Q: The target is an acyl dehydratase from Pseudomonadota: MFKVETRQPPERFFEDLAEGEAMPVVTKGPMLVGHQVRWAGACDNYHQEFHHDEHVAKAQGLPGILLSGPFMACYMLTEVTQWLGSRVRMVSFWDRNSGSTMPRDLAHIHATIKRKWVEDGKGYVEVDCHIVNQDGRITTPGGAVAELPLRGMEPPPTR

The starting minibinder is: SRYAALVRYFRDAHALQSDGHVAQPVDTDDLDEAKRRAKEVVQEYLADNDDVELVNAYLVPVDRELLIPLASYKSPRAN

Predicted starting complex, target first:
Amino acid sequence: MFKVETRQPPERFFEDLAEGEAMPVVTKGPMLVGHQVRWAGACDNYHQEFHHDEHVAKAQGLPGILLSGPFMACYMLTEVTQWLGSRVRMVSFWDRNSGSTMPRDLAHIHATIKRKWVEDGKGYVEVDCHIVNQDGRITTPGGAVAELPLRGMEPPPTR
Amino acid sequence: SRYAALVRYFRDAHALQSDGHVAQPVDTDDLDEAKRRAKEVVQEYLADNDDVELVNAYLVPVDRELLIPLASYKSPRAN
Repeated sequence: MFKVETRQPPERFFEDLAEGEAMPVVTKGPMLVGHQVRWAGACDNYHQEFHHDEHVAKAQGLPGILLSGPFMACYMLTEVTQWLGSRVRMVSFWDRNSGSTMPRDLAHIHATIKRKWVEDGKGYVEVDCHIVNQDGRITTPGGAVAELPLRGMEPPPTR
Repeated sequence: SRYAALVRYFRDAHALQSDGHVAQPVDTDDLDEAKRRAKEVVQEYLADNDDVELVNAYLVPVDRELLIPLASYKSPRAN
């Protein structure tokens, strides 16, 4: 039986992160048509049939169904957020859809602290991240900016 | 915040696949207000980016691998 579990990432503070520090690689897959169908159902996201109908995908000139770009973006966003810890506040996130993910692909999610700084008493990190497939092709380059608490201070109230 | 607005953007409204995504936090824990503010963020993105022809708006609970679809907006500049 499949259960939705509450994630319990560790606490991390601004000072606990180093520029150049890499997230342990997280691999999703092998991807399946069923993963895309489950995601589309959970998100009520059926805008384009080439994500769940192989006949339609081939008629539109694709080699088969594609896992949707927003699904892959969700994987990357979630893994980076969990890696940065339970107290992270994501300021911004971005990615480009630079390649397709298809059934039987692996998606290797990478992230690295690009830089960190303090501004107005708050700690920030910029993260470079990407998804690379089993063939070494980057499908989803992206990045994020996040705020983390400074050690020994209570986080400010959410506004 | 518990939610983010996610923009799925297309530089060509007739393209099969989006060009990318951008997300930013929505500073409220109220779901209905978060949805409304996310739609505003996405409409502003379209207005502020002349090379974008179509956007899809989503709300993201930031601790999950899920999206909540909200709306799509097409540029009046699109062919």

A: Every structure and every verdict on binding here is computed, not measured.

Q: Binder H21, in strand 2, lies against target G69, P70 and A73 and hydrogen-bonds to D95. True or false: H21W changes predicted binding very little.

A: False; predicted binding deteriorates sharply. No reliable bound arrangement emerges, perhaps because tryptophan is too bulky for this partly polar site.

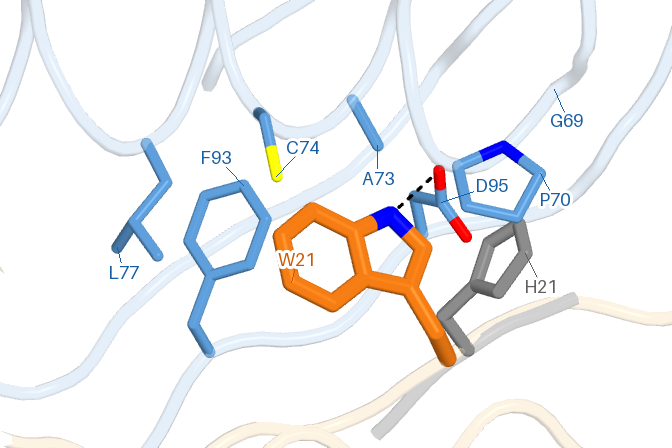
H21W is shown with the old side chain gray, the new one orange and target residues, including P70, A73 and D95, blue. Here and below, any dashes link polar atoms that lie close in one sampled model; the text counts only contacts that most of the models share.

Q: Assess whether H21Q, at the same site, damages binding.

A: It does; modelled binding suffers. Glutamine keeps those contacts and adds hydrogen bonds to target G69 and N97, but binder E65 loses its bond to target W39. Histidine's compact ring may fit better than either replacement.

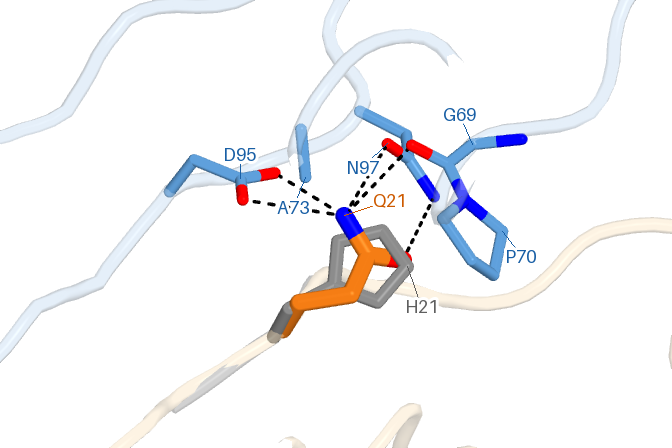
H21Q is shown with target G69, P70, A73, D95 and N97.

Q: Binder Y9, in strand 1, only grazes target D95 and R96. Does Y9T leave binding intact?

A: No, it is predicted to impair binding. Threonine makes no lasting target contact. So small a loss explains little, though tyrosine may also support the binder's fold.

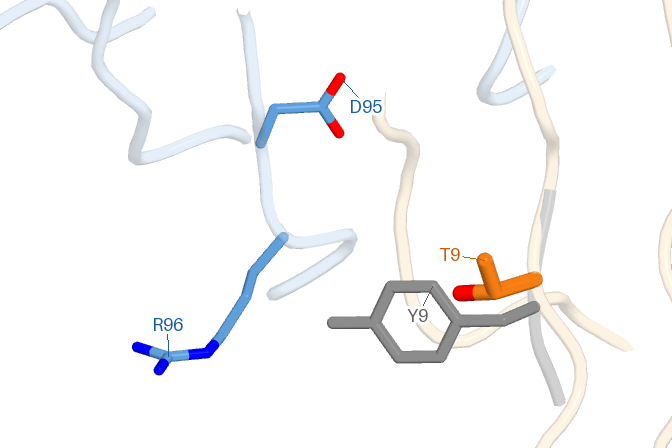
Y9T is shown with target D95 and R96.

Q: Binder loop residues S18 and R64 make backbone hydrogen bonds to target N97 and T78, respectively. Would binding be better or worse after S18H+R64P?

A: Far worse, the predictions suggest, with no convincing placement on the target. Proline restricts the backbone and removes its amide hydrogen, while histidine adds bulk; either could be responsible.

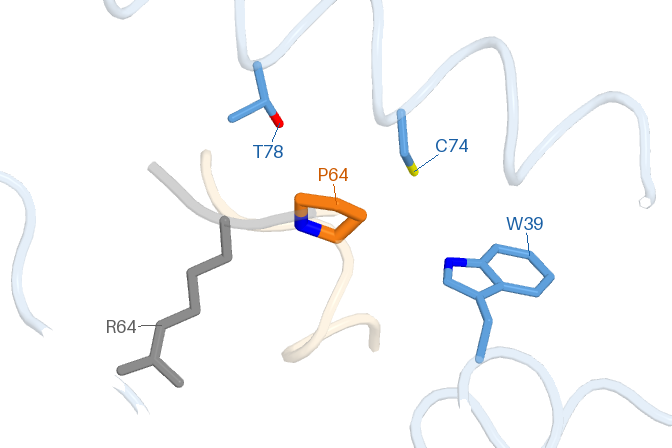
R64P is laid onto the earlier design's pose beside target W39, C74 and T78.

Q: Binder P25, in strand 2, rests on target V91. Tell me whether the P25Q variant gains or loses affinity.

A: It gains a great deal of predicted affinity and becomes the best design so far. The binder shifts, and Q25 lies against target R89 and M90, pairing backbones with M90. Binder R2 also bonds to target G85 and S86. Unlike proline, glutamine can donate a backbone hydrogen bond, which probably helps extend the strand pairing.

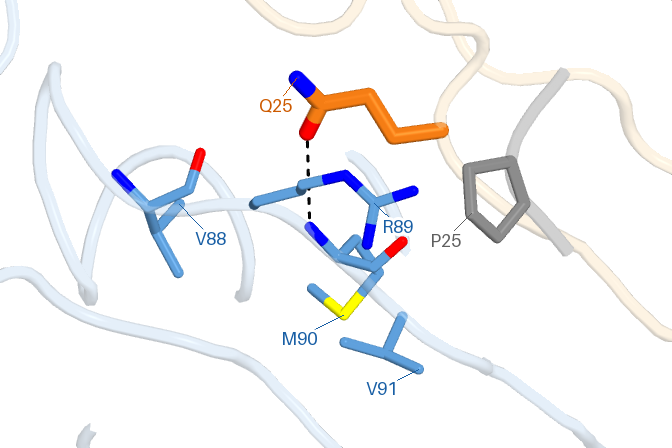
P25Q is shown with target V88, R89, M90 and V91.

Q: With P25Q carried forward, binder Y58 in strand 3 touches target W39, C43 and P70. True or false: Y58F makes little difference.

A: False; computed binding weakens. Of those partners, phenylalanine keeps only P70. Removing the hydroxyl may change how the ring sits.

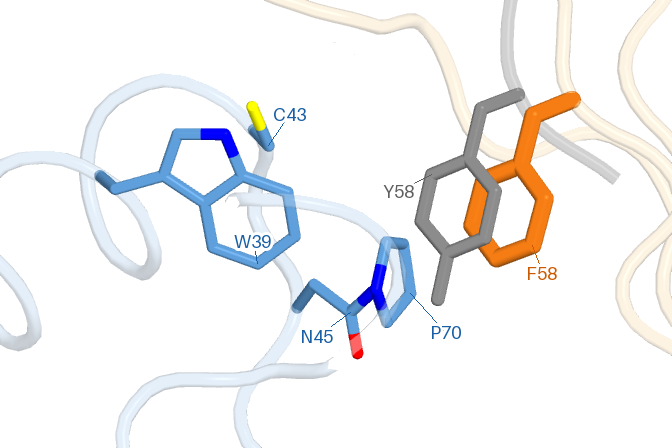
Y58F is shown with target W39, C43, N45 and P70.

Q: Binder Q24, in strand 2, brushes target M90 and V91, and binder L66, in strand 4, sits against target C74 and T78. Assess whether Q24S+L66A damages binding.

A: It does; predicted binding suffers badly. Neither smaller residue holds a target contact. Losing leucine's hydrophobic packing is a plausible cause, but the two effects cannot be separated.

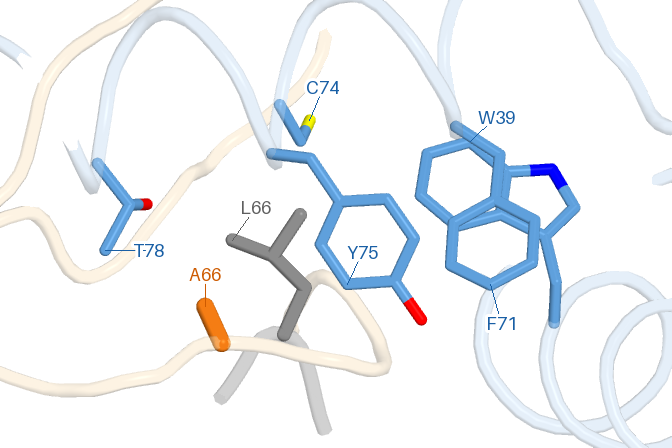
L66A is shown with target W39, F71, C74, Y75 and T78.

Q: Does L66I, replacing that same binder leucine, leave binding intact?

A: No, modelled binding is impaired. Isoleucine meets target C43 in place of C74 and T78. Branching nearer the backbone may redirect the side chain, despite its equal size.

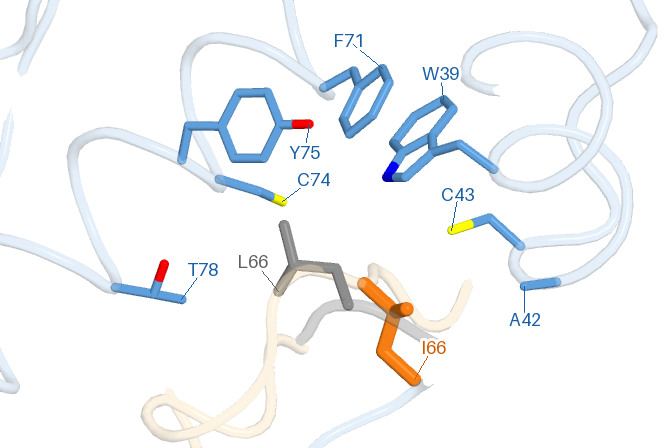
L66I is shown with target residues including C43, C74 and T78.

Q: Binder A4, in strand 1, just reaches target L77, while binder loop residue D27 forms a salt bridge with target R89. Would binding be better or worse after A4L+D27P?

A: Much worse, by prediction. Leucine settles against target L77 and M90, but the salt bridge disappears, the binder moves, and its R2 releases target G85 and S86. The lost charge, proline's rigidity or leucine's bulk could each contribute.

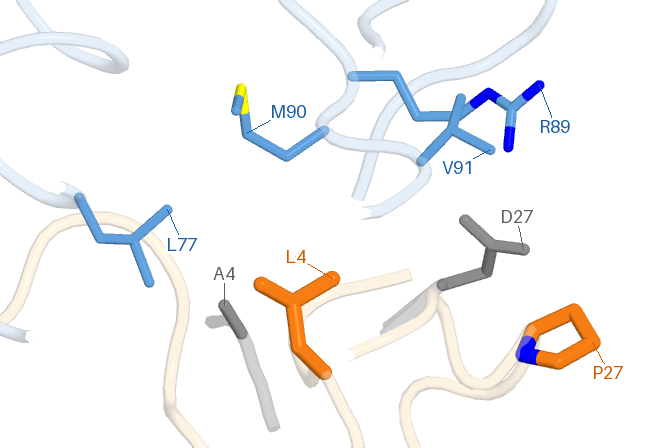
A4L+D27P is shown with target L77, R89, M90 and V91.

Q: Binder S18 bonds through its backbone to target N97. Tell me whether S18T gains or loses affinity.

A: It loses predicted affinity. Threonine keeps that bond, so the local contacts don't explain the drop, although nearby binder L16 loses touch with target L62.

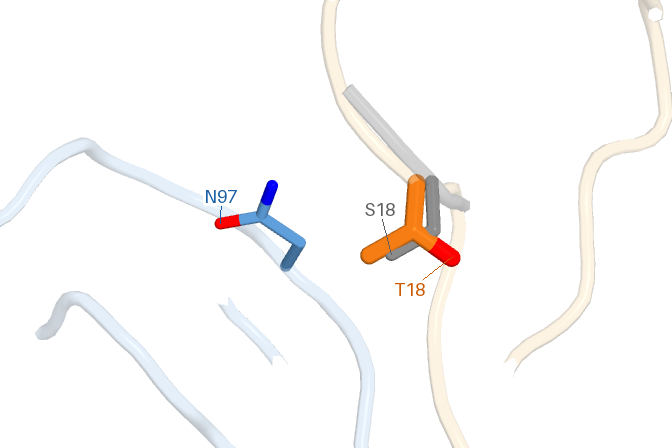
S18T is shown with target N97.

Q: Binder R8, in strand 1, hydrogen-bonds to target Q48 and touches P70; binder L66 meets target C74 and T78. True or false: R8K+L66Y changes binding very little.

A: False; computed binding falls steeply. Lysine keeps P70 but loses Q48, and tyrosine only skims target W39, A42 and C43. Lysine's shorter reach, a poorly fitting ring, or both may be to blame.

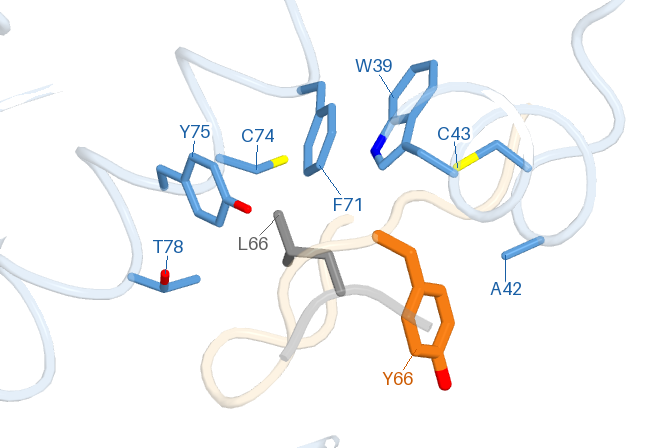
L66Y is shown with target residues including W39, A42, C43, C74 and T78.

Q: Assess whether Y58I, replacing the binder tyrosine that lies on target W39, C43 and P70, damages binding.

A: It doesn't; predicted binding improves, making this the best design so far. Isoleucine keeps those partners, and binder D63 and I68 gain contacts with target T6 and R38, respectively. Since phenylalanine fares worse, the benefit probably comes from isoleucine's compact shape rather than simply losing the hydroxyl.

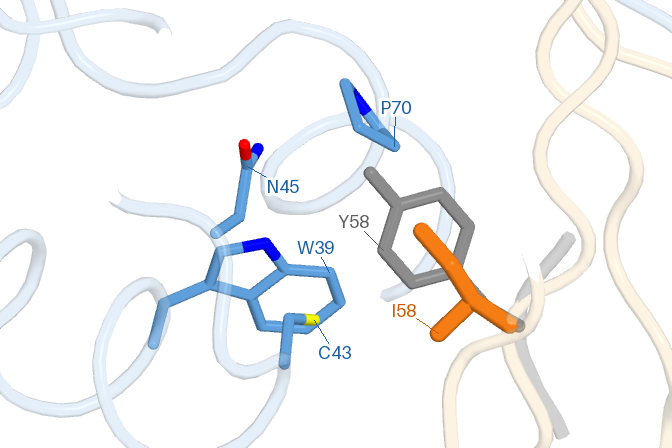
Y58I is shown with target W39, C43, N45 and P70.

Q: The design now carries P25Q+Y58I. Its A23, in strand 2, touches target L77 and pairs backbones with F93; its L67, in strand 4, nestles among target W39, F71, C74 and Y75. Does A23I+L67I leave binding intact?

A: No, modelled binding is severely impaired. The binder shifts, and I23 keeps alanine's contacts while I67 holds none. That points to lost packing in the aromatic patch, though added bulk at position 23 could also drive the movement.

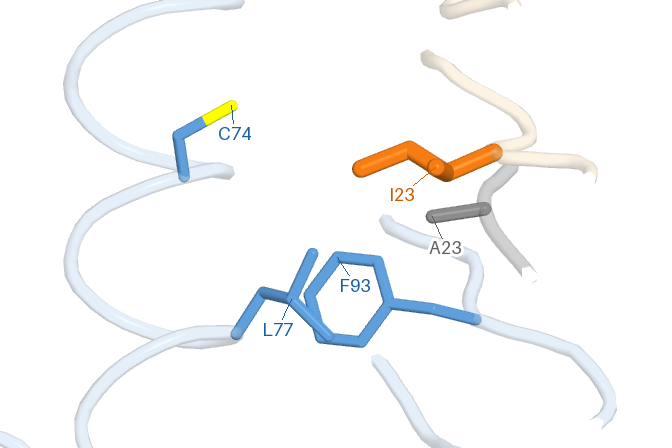
A23I is shown with target C74, L77 and F93.

Q: Binder L6, in strand 1, contacts target P70, A73 and C74. Would binding be better or worse after L6M?

A: Neither; it is expected to be similar, and leucine stays. Methionine keeps those contacts and also reaches target L77 and F93. The cost of ordering a more flexible chain may offset the extra packing.

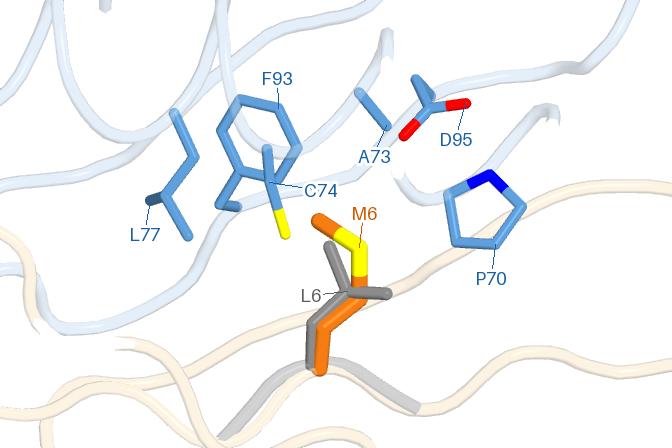
L6M is shown with target residues including P70, A73, C74, L77 and F93.

Q: Binder V42, in helix 1, has no lasting target contact, and binder P61, in strand 3, only brushes target T78. Tell me whether V42A+P61D gains or loses affinity.

A: It gains predicted affinity, and both substitutions join the best design so far. Neither new residue steadily touches the target, though binder S18 and H21 add hydrogen bonds to target N97 and D95, respectively. The effect looks indirect, perhaps an adjustment of the fold, and neither substitution can be credited alone.

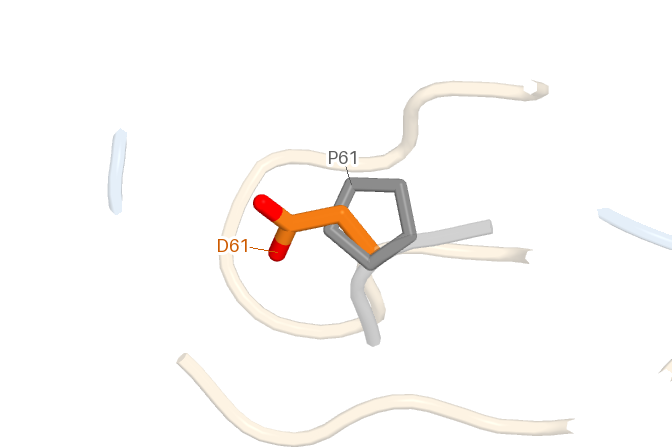
P61D is shown with no target residue close enough to be drawn.

Q: Binder loop residue Q17 leans on target L66 and hydrogen-bonds to target S100. True or false: compared with the best design so far, Q17T changes binding very little.

A: True, according to the prediction, and Q17 stays. Threonine gives up both contacts and only grazes target N97, suggesting that they contribute little.

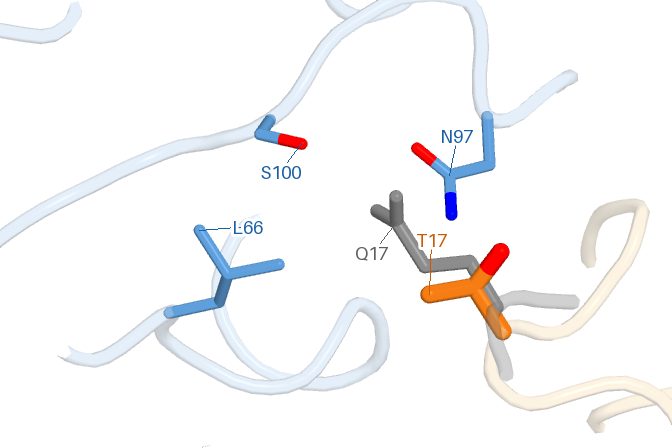
Q17T is shown with target L66, N97 and S100.

Q: Binder L6 now rests on target A73. Assess whether L6Y damages binding.

A: It does; computed binding suffers greatly. Tyrosine touches target P70 and bonds to D95, while binder H21 loses its A73 contact and one backbone bond to D95. The rigid ring probably crowds H21, whereas flexible methionine can adapt.

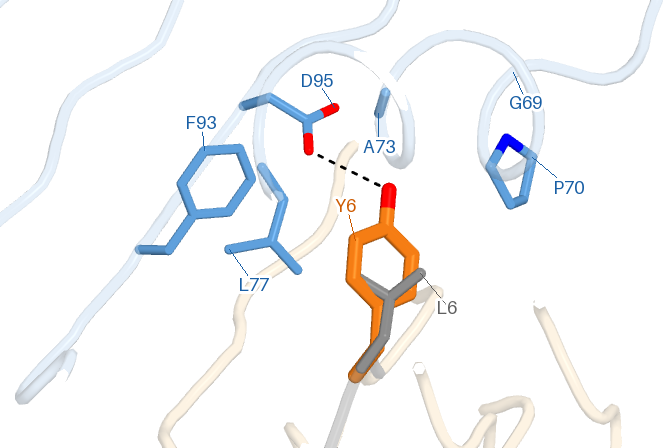
L6Y is shown with target residues including P70, A73 and D95.

Q: Binder E65, in strand 4, forms a salt bridge with target K28 and lies against Y75 and T78, near the like-charged E79. Does L6Y+E65S, which also replaces the leucine on target A73, leave binding intact?

A: No, predicted binding is heavily impaired. Serine loses the salt bridge and scarcely reaches T78, while tyrosine bonds to target P70's backbone and touches C74. L6Y alone is already very harmful, so the effect of E65S is unclear.

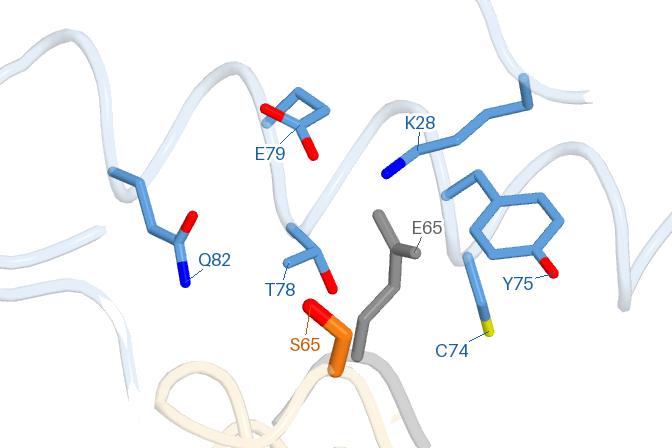
E65S is shown with target residues including K28, Y75, T78 and E79.

Q: Binder loop residue V62 sits against target T81 and bonds through its backbone to Q82. Would binding be better or worse after V62H?

A: Far worse, as modelled. Histidine meets target L77 instead, the binder shifts, and its R2 loses the bonds to target G85 and S86. A larger, more polar ring apparently fits poorly in valine's place.

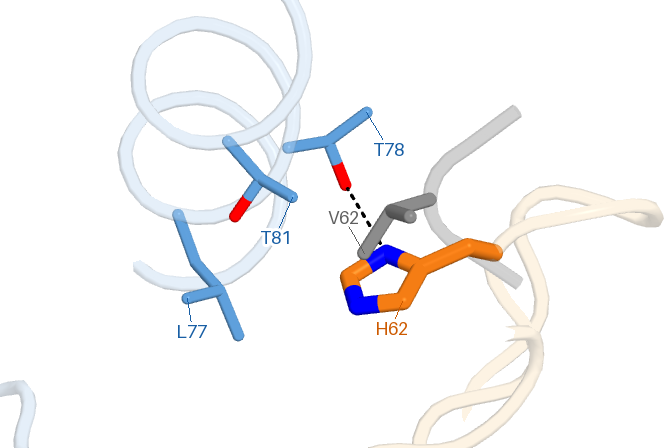
V62H is shown with target L77, T78 and T81.

Q: Which design ranks best overall?

A: The one carrying P25Q+V42A+Y58I+P61D, predicted to bind far better than the start, with a confidently modelled interface: SRYAALVRYFRDAHALQSDGHVAQQVDTDDLDEAKRRAKEVAQEYLADNDDVELVNAILVDVDRELLIPLASYKSPRAN

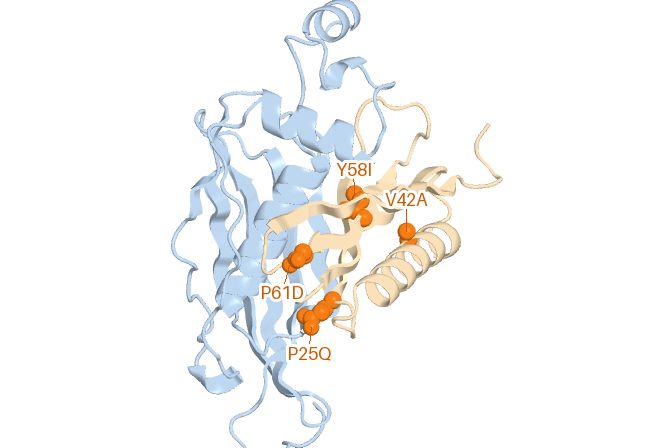
The final complex shows the target in pale blue and the binder in pale orange, with side chains that differ from the start as orange spheres.

Q: What does this target want from a binder?

A: The predictions favor a strand that pairs with the target's own, joining binder D19, H21, A23 and Q25 to target N97, D95, F93 and M90. Histidine suits position 21 better than glutamine or tryptophan, and position 25 does far better with glutamine than proline, probably because its backbone is free to bond.

Against the target's helices, they favor aliphatic binder side chains of particular shapes: leucine or methionine at 6, isoleucine at 58, valine at 62, and leucine at 66 and probably 67, although binder L66 ends up against target V4 in a loop. Salt bridges from binder D27 and E65 to target R89 and K28 persist, but no variant isolates their value.

The predictions disfavor tyrosine at binder position 6, phenylalanine at 58, histidine at 62, and threonine at 9 or 18, while tolerating threonine at 17. An added hydrogen bond seems to be worth little if it disturbs the surrounding fit.